# Fitting a nanobody to alkyl hydroperoxide reductase

The starting design is a nanobody that lays its binding loops (CDRs) and one face of its framework against alkyl hydroperoxide reductase from Betaproteobacteria. All structures and binding effects described here are computed predictions, and none comes from an experiment.

Target sequence: MLAASAFKGKPLLLNFWATWCPPCVEELPLIDNFFLQNKAKGWQVLALAVDQAAPVTRFLTQSPLSFSVALAGFPGVEVSKSLGNSSGALPFTVVFGSSGHVLHRKMGKLTADDLGVWVSLPV

Starting nanobody: QLQLVESGGGLVQAGGSLRLSCTASGSVAGSGWFRQGPGKEREFVASINTISGITYYVDSVKGRFTISRDNAKNTLYLQMNSLKSEDTAVYYCAAYEQGKDYSQMHWGKGTRVTVSS

This is the structural model for those sequences.
Amino acid sequence: MLAASAFKGKPLLLNFWATWCPPCVEELPLIDNFFLQNKAKGWQVLALAVDQAAPVTRFLTQSPLSFSVALAGFPGVEVSKSLGNSSGALPFTVVFGSSGHVLHRKMGKLTADDLGVWVSLPV
Amino acid sequence: QLQLVESGGGLVQAGGSLRLSCTASGSVAGSGWFRQGPGKEREFVASINTISGITYYVDSVKGRFTISRDNAKNTLYLQMNSLKSEDTAVYYCAAYEQGKDYSQMHWGKGTRVTVSS
Repeated sequence: MLAASAFKGKPLLLNFWATWCPPCVEELPLIDNFFLQNKAKGWQVLALAVDQAAPVTRFLTQSPLSFSVALAGFPGVEVSKSLGNSSGALPFTVVFGSSGHVLHRKMGKLTADDLGVWVSLPV
Repeated sequence: QLQLVESGGGLVQAGGSLRLSCTASGSVAGSGWFRQGPGKEREFVASINTISGITYYVDSVKGRFTISRDNAKNTLYLQMNSLKSEDTAVYYCAAYEQGKDYSQMHWGKGTRVTVSS
């Protein structure tokens, strides 16, 4: 498990997803574009897969992403609940500010408007 | 709404076996089993990726429990062998409903397993 301190000092977009979750997969290109456009400004992106290594590796081989992906497994649903995803639904996104506090949460697919608003606000 | 109904629980002697079933009223994506023992928080037991068929188990049940799925029957199974008193718990089925905008998690009501020493 990655420690929260590893991302301190810079904003982090944390995304919960799975290869078996079509809306999760559909939003990944949008998140990838966001990361590429904002990496130089200090934005970090980490996607936590509620999934297993083999299907995730297969997916990423066919559809590479520029940001980090880590495995949380099916138990990762409980991690997402601890971050405010009371329903446990996917996809789920949390934005942490540079201080490590949660700034934003979104259940369901992200839109360009979501990301545009978030990047325009203090981190 | 997706319904998950567990069955197959009961009283069994240590060393024995039980097979739990969880029937879903519709198609599900990622699915698995959790359990809650007396005075304990709910804990993960096993999961299966419905696309790849790949399984994952908590260490305490590896080699003893087998998760499987019959997609034609929308039924998830947990074969529990070499049962121990520590396996006594209410077992819950959990599954993600496939949706257009998000995949919603659902829980069954649970089935009780008691392992007597």

Residues are numbered sequentially along each chain, not by an antibody scheme. The binder's F34, F44, S47, Y96 and M105 gather around target F74, while its A29, I51 and Y96 lie against target W20. In CDR3, binder Y96, S103 and Q104 form hydrogen bonds with the backbone of the target loop spanning S87 to L90. CDR2 rests near target Q52.

## CDR3 and CDR1

Q: Binder K100, in CDR3, only grazes target P23. What does K100T do?

A: Computed binding stays about the same, so the starting design is retained. The threonine brushes target P23, E26 and K109. Neither side chain engages firmly, which probably explains why the exchange matters so little.

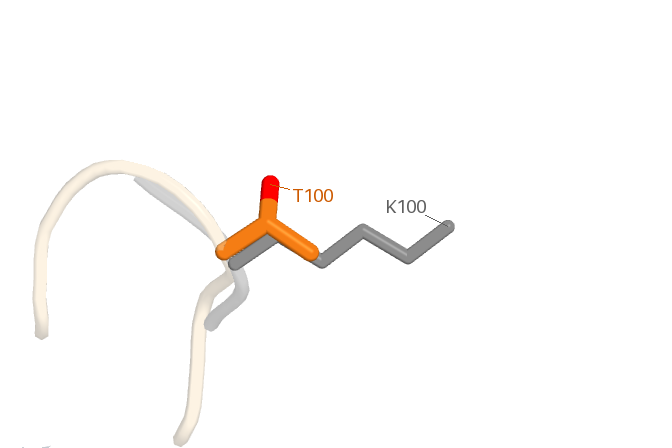
K100T is shown with the old side chain in gray and the new one in orange, with no target residue (blue in these close-ups) near enough to be drawn. Here and below, any dashes link polar atoms that lie close in one sampled model; the description keeps to bonds found in a majority of the models.

Q: Binder G30, in CDR1, makes faint contact with target W20 and F74. How does G30L fare?

A: Computed binding goes up, and this variant becomes the best design so far. The leucine settles against target W20, V50 and F74, likely filling a hydrophobic space that glycine leaves empty.

Elsewhere, binder A94 now meets target F74, and binder R42 comes near the similarly charged target K81. Binder N49 loses its hydrogen bond to target D51, and binder I51 and I54 part from target W20 and P55, respectively. The new packing appears to outweigh these costs.

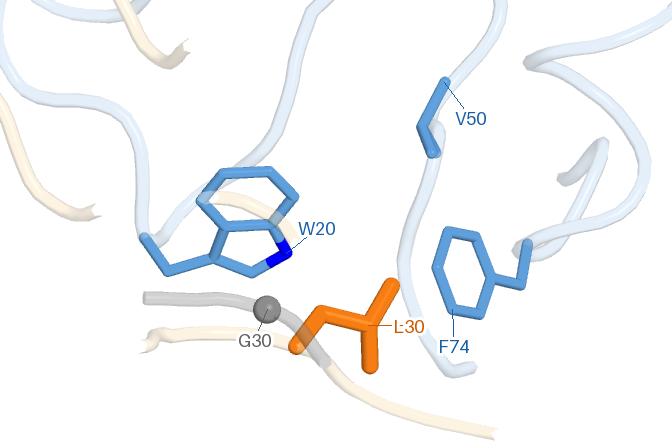
G30L is shown with target W20, V50 and F74.

Q: With G30L in place, binder M105 in CDR3 lies against target F74, V77 and G88. What follows from M105L?

A: Computed binding goes up by a large margin, and M105L joins G30L in the best design so far. The leucine touches the same target residues. Binder Y56 regains contact with target Q52, while binder L30 draws away from target V50.

These contacts hardly explain so large a gain. Leucine is branched and less flexible than methionine, so it may fit this nonpolar patch better and give up less freedom on binding.

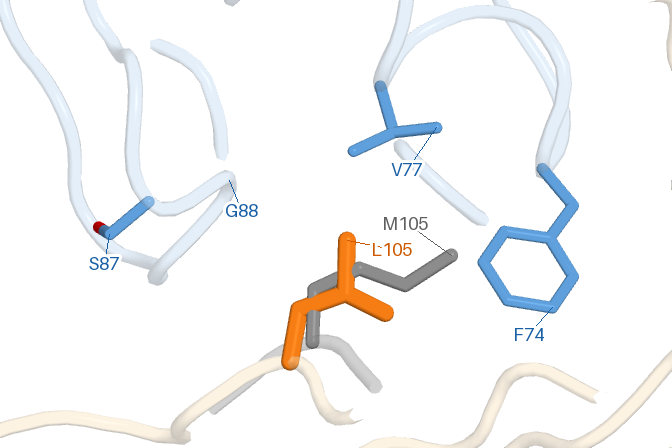
M105L is shown with target F74, V77, S87 and G88.

## Around target W20 and F74

Q: Binder G32 is just within reach of target F74, and binder Q98 forms a hydrogen bond with the backbone of target W20. What happens with G32E/Q98M?

A: The pair is expected to hurt greatly and is set aside. The variant has no reliable placement on the target, so its contacts cannot be read. Glutamate may push a charge against an aromatic ring, and methionine cannot reproduce glutamine's hydrogen bonding. Either mutation could be responsible.

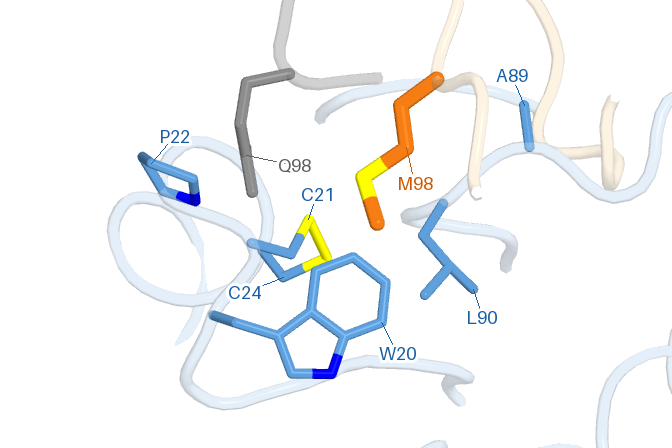
Q98M is shown with target W20, C21, P22, C24, A89 and L90, with the variant laid onto the earlier design's pose.

Q: Suppose only binder Q98, with its hydrogen bond to the target W20 backbone, is changed. What does Q98E do?

A: Computed binding goes down, and glutamine stays. The glutamate merely skims target W20 and P22. Binder I54 gains a backbone hydrogen bond to target Q52, but binder Y56 and A94 lose their packing against target Q52 and F74, respectively. Glutamate has nearly the same shape as glutamine, so the likely cost is a negative charge in place of a hydrogen bond donor beside a nonpolar surface.

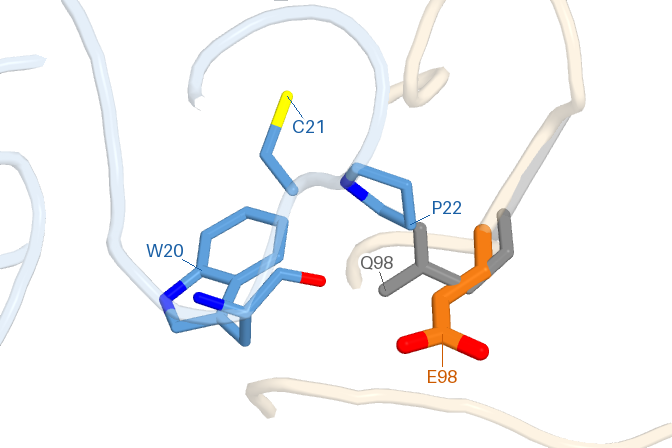
Q98E is shown with target W20, C21 and P22.

Q: On the binder's framework face, S47 rests against target F74. What is the effect of S47R?

A: Computed binding goes down sharply, and the mutation is dropped. The nanobody shifts, leaving the arginine in only light contact with target W20. Packing is lost between binder A29 and target W20, binder L30 and target F74, and binder F34 and target V77. A long, charged side chain probably cannot fit where serine sits.

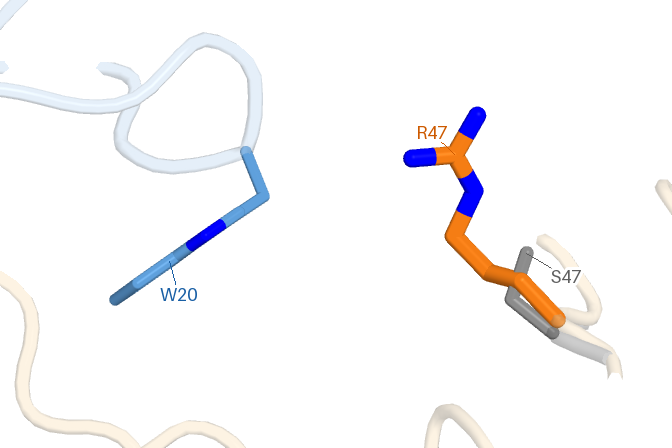
S47R is shown with target W20, with the old binder laid onto the new pose.

Q: Binder A29 leans on target W20, and binder S31 brushes target F74. How does A29L/S31M compare with the best design so far?

A: It is expected to hurt and is not kept. Binder L29 still leans on target W20, and M31 still only brushes target F74, while binder Q98 loses its hydrogen bond to the target backbone. The extra bulk finds no new partners and may disturb neighbouring residues, though the two mutations cannot be judged separately.

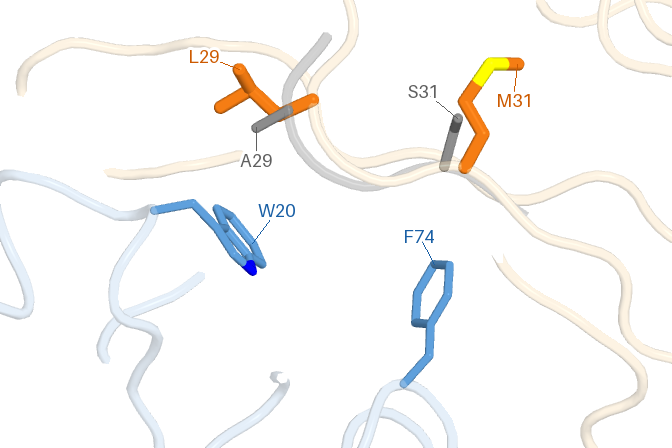
A29L/S31M is shown with target W20 and F74.

Q: Binder A94, at the base of CDR3, touches target F74. What does A94W bring?

A: Computed binding goes down steeply, so alanine remains. No dependable binding arrangement emerges. Aromatic rings can stack well when they have room, but a methyl group already reaches the target here, and tryptophan likely overfills the space.

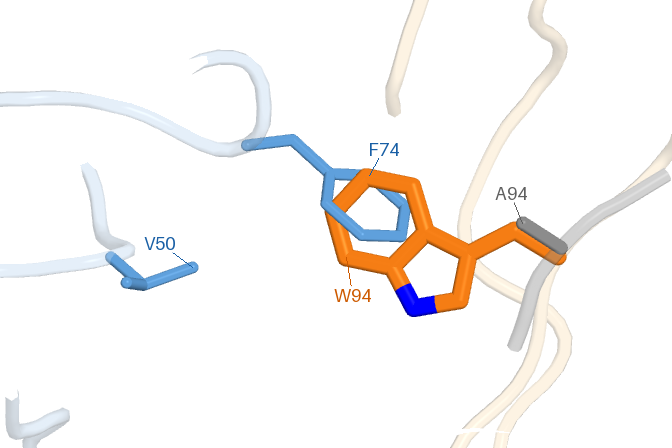
A94W is shown with target V50 and F74, with the variant laid onto the earlier design's pose.

## Along the target loop from S87 to L90

Q: Binder Y96 lies against target W20, F74 and L90 and forms a hydrogen bond with the backbone of target G88. What comes of Y96V?

A: This mutation is expected to hurt badly, and tyrosine is retained. The variant's position on the target is uncertain. Valine is hydrophobic, but it is probably too short to span these partners, and it has no hydroxyl to offer the loop.

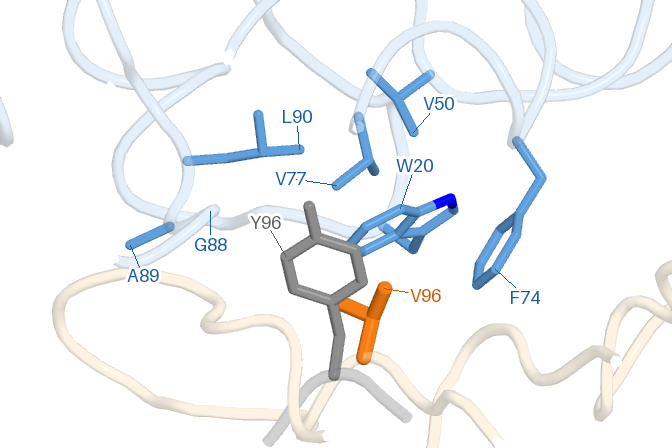
Y96V is shown with target W20, V50, F74, V77, G88, A89 and L90.

Q: Binder G32 grazes target F74, and in the best design so far binder Q104 only skims target S87 and A89. How does G32V/Q104S do?

A: Computed binding goes down a long way, and neither mutation is kept. No trustworthy complex is predicted. Both variants that replace binder G32 fare poorly, suggesting little room for a side chain there. Each carries a second mutation, however, so this remains an inference.

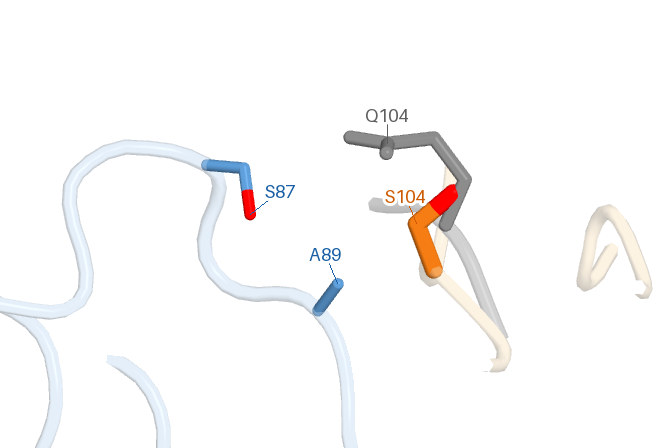
Q104S is shown with target S87 and A89.

Q: Binder L30 and Y96 both contact target W20 and F74, and the tyrosine also meets target L90 and bonds to the target G88 backbone. What does L30V/Y96W do?

A: The pair is expected to hurt severely and is discarded. The variant cannot be placed with confidence. Valine shortens the reach of one side chain, while tryptophan enlarges the other and removes its hydroxyl. Staying aliphatic or aromatic is apparently not enough, although the loss cannot be assigned to either mutation alone.

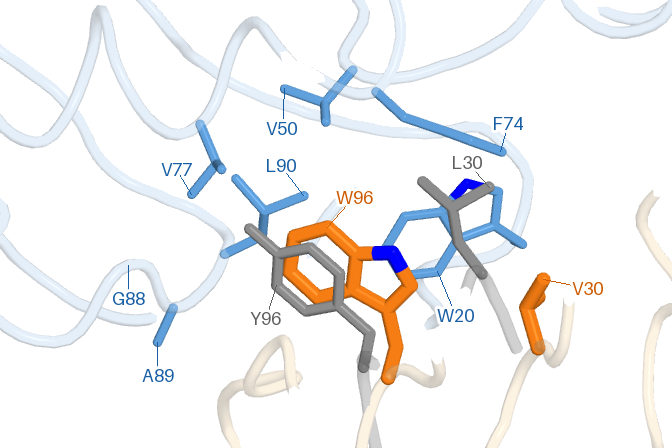
L30V/Y96W is shown with target W20, V50, F74, V77, G88, A89 and L90.

Q: Binder I54, in CDR2, rests on target Q52 and P55, while binder S103 shares a backbone-to-backbone hydrogen bond with target L90. What happens with I54L/S103A?

A: Computed binding goes up, and both mutations enter the best design so far. Binder L54 keeps its packing partners and adds a backbone hydrogen bond to target Q52. Binder A103 preserves the bond to target L90 and now sits against target W20. Meanwhile, binder Y56 leaves target Q52, and binder Q98 loses its hydrogen bond to target W20.

A bond between backbones does not need serine's hydroxyl, and alanine may better suit the neighbouring ring. Leucine may also seat CDR2 more favorably. Either mutation, or both, could supply the gain.

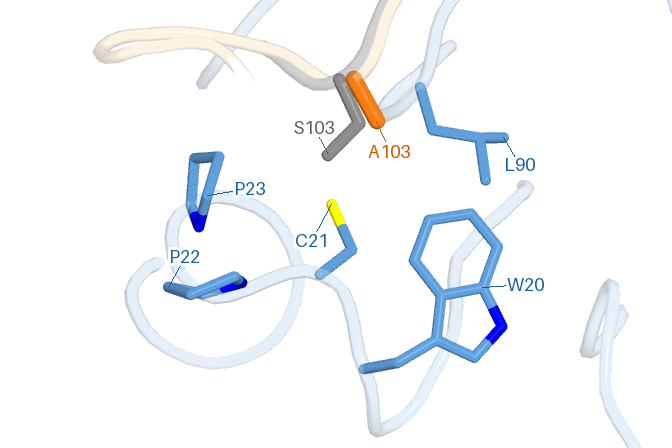
S103A is shown with target W20, C21, P22, P23 and L90.

## CDR2 and CDR3

Q: In this updated design, binder N49 lightly touches target W20, and binder Q98 lies against target P22. What is the effect of N49M/Q98F?

A: Computed binding is essentially unchanged, and the pair is not adopted. The methionine fits against target W20, Q52 and P55, whereas the phenylalanine only grazes target W20. A gain at one position may offset a loss at the other, or both effects may be small.

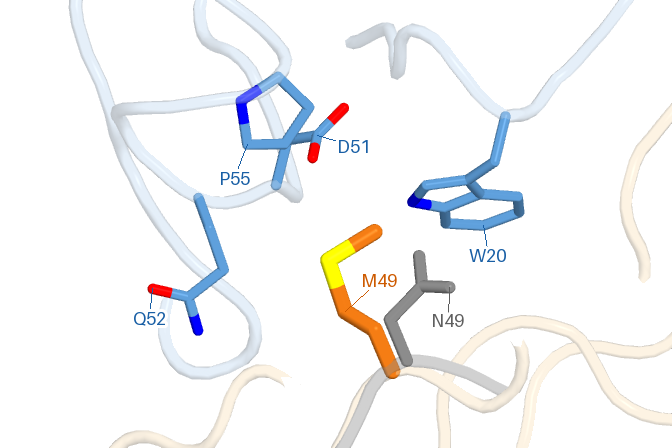
N49M is shown with target W20, D51, Q52 and P55.

Q: Binder Q98 now rests on target P22 without its earlier hydrogen bond. What does Q98E do in this setting?

A: Computed binding goes down heavily, and glutamine again stays. The variant has no convincing placement. Since there is no hydrogen bond to the target to lose this time, the charge itself is the likelier cause of both Q98E results.

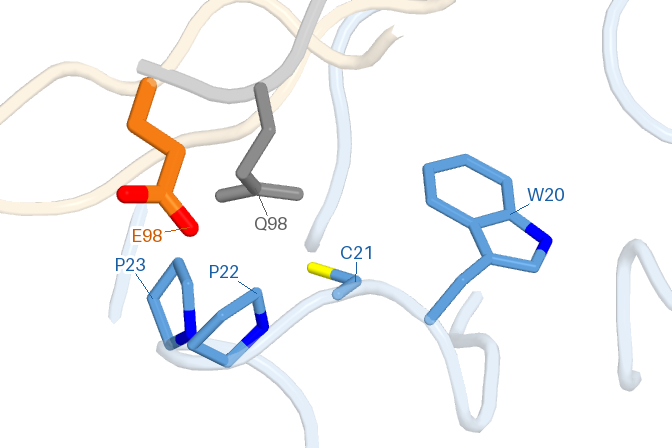
Q98E is shown with target W20, C21, P22 and P23.

Q: Binder T50, in CDR2, has no consistent contact with the target. How does T50V fare?

A: It is expected to hurt, so threonine is kept. Valine makes no lasting contact either, yet the nanobody moves. Binder A29 and L30 leave target W20, and L30 also leaves target F74. Instead, binder R42 meets target F74, binder F44 makes a backbone hydrogen bond to target Q52, and binder Y96 bonds to the target W20 backbone. Contacts at the mutated position do not explain this, though threonine's hydroxyl may help shape CDR2.

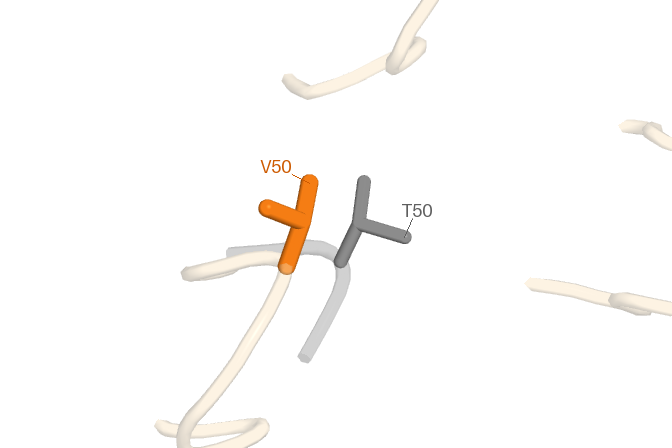
T50V is shown with the old binder laid onto the new pose and no target residue near enough to be drawn.

Q: Binder Y96 contacts target W20, F74, V77, G88 and L90, with a hydrogen bond to the G88 backbone. Binder A103 touches target W20 and pairs with the backbone of target L90. What follows from Y96L/A103M?

A: Computed binding goes down markedly, a large loss that leaves the best design so far unchanged. No reliable arrangement is predicted. Losing the tyrosine ring and hydroxyl is a plausible cause, consistent with Y96V, but methionine could also crowd target W20.

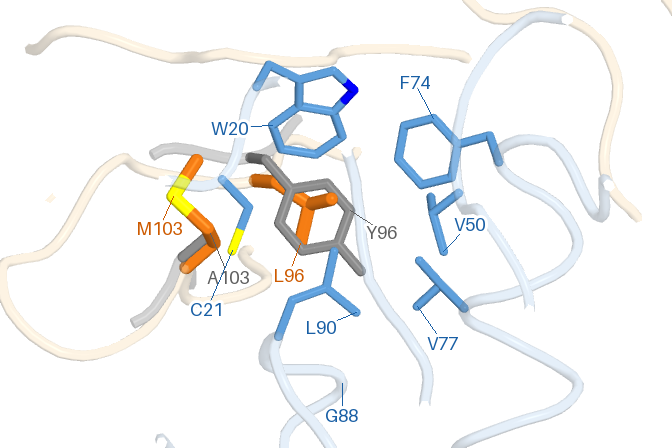
Y96L/A103M is shown with target W20, C21, V50, F74, V77, G88 and L90.

## The whole interface

The best design overall carries G30L/I54L/S103A/M105L. Its predicted binding is far better than that of the starting design, and its interface is modelled with confidence.

Final nanobody: QLQLVESGGGLVQAGGSLRLSCTASGSVALSGWFRQGPGKEREFVASINTISGLTYYVDSVKGRFTISRDNAKNTLYLQMNSLKSEDTAVYYCAAYEQGKDYAQLHWGKGTRVTVSS

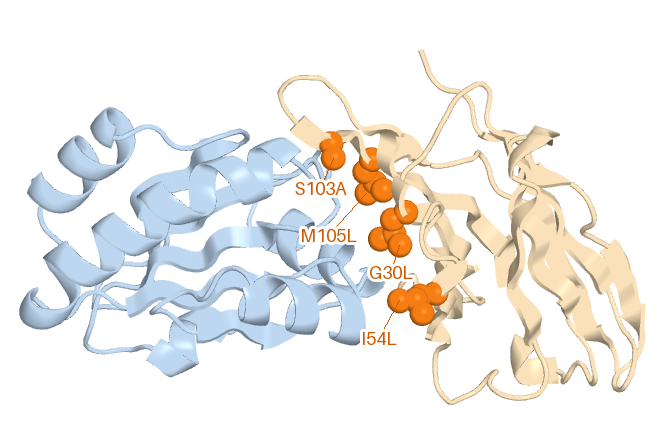
The final complex is shown with the target in pale blue, the binder in pale orange and the side chains that differ from the start as orange spheres.

The predictions favor a closely fitted, largely nonpolar surface around target W20 and F74. On the binder, that means leucine at 30 to bridge those rings, leucine at 105 against target F74 and V77, and tyrosine at 96 to combine broad packing with a hydrogen bond to target G88. Binder F34 and F44 complete the surroundings of target F74, and binder R42 forms a salt bridge with target E78, though none of these binder positions is varied.

Small side chains are favored at binder 47 and 94, and probably glycine at 32. Binder L54 and A103 are favored as a pair, each combining packing with a backbone hydrogen bond. The predictions argue against crowding target F74, enlarging binder 29 and 31 together, placing a negative charge at binder 98, replacing binder Y96, or assuming that a residue such as binder T50 is free to change because it lies outside the contact surface.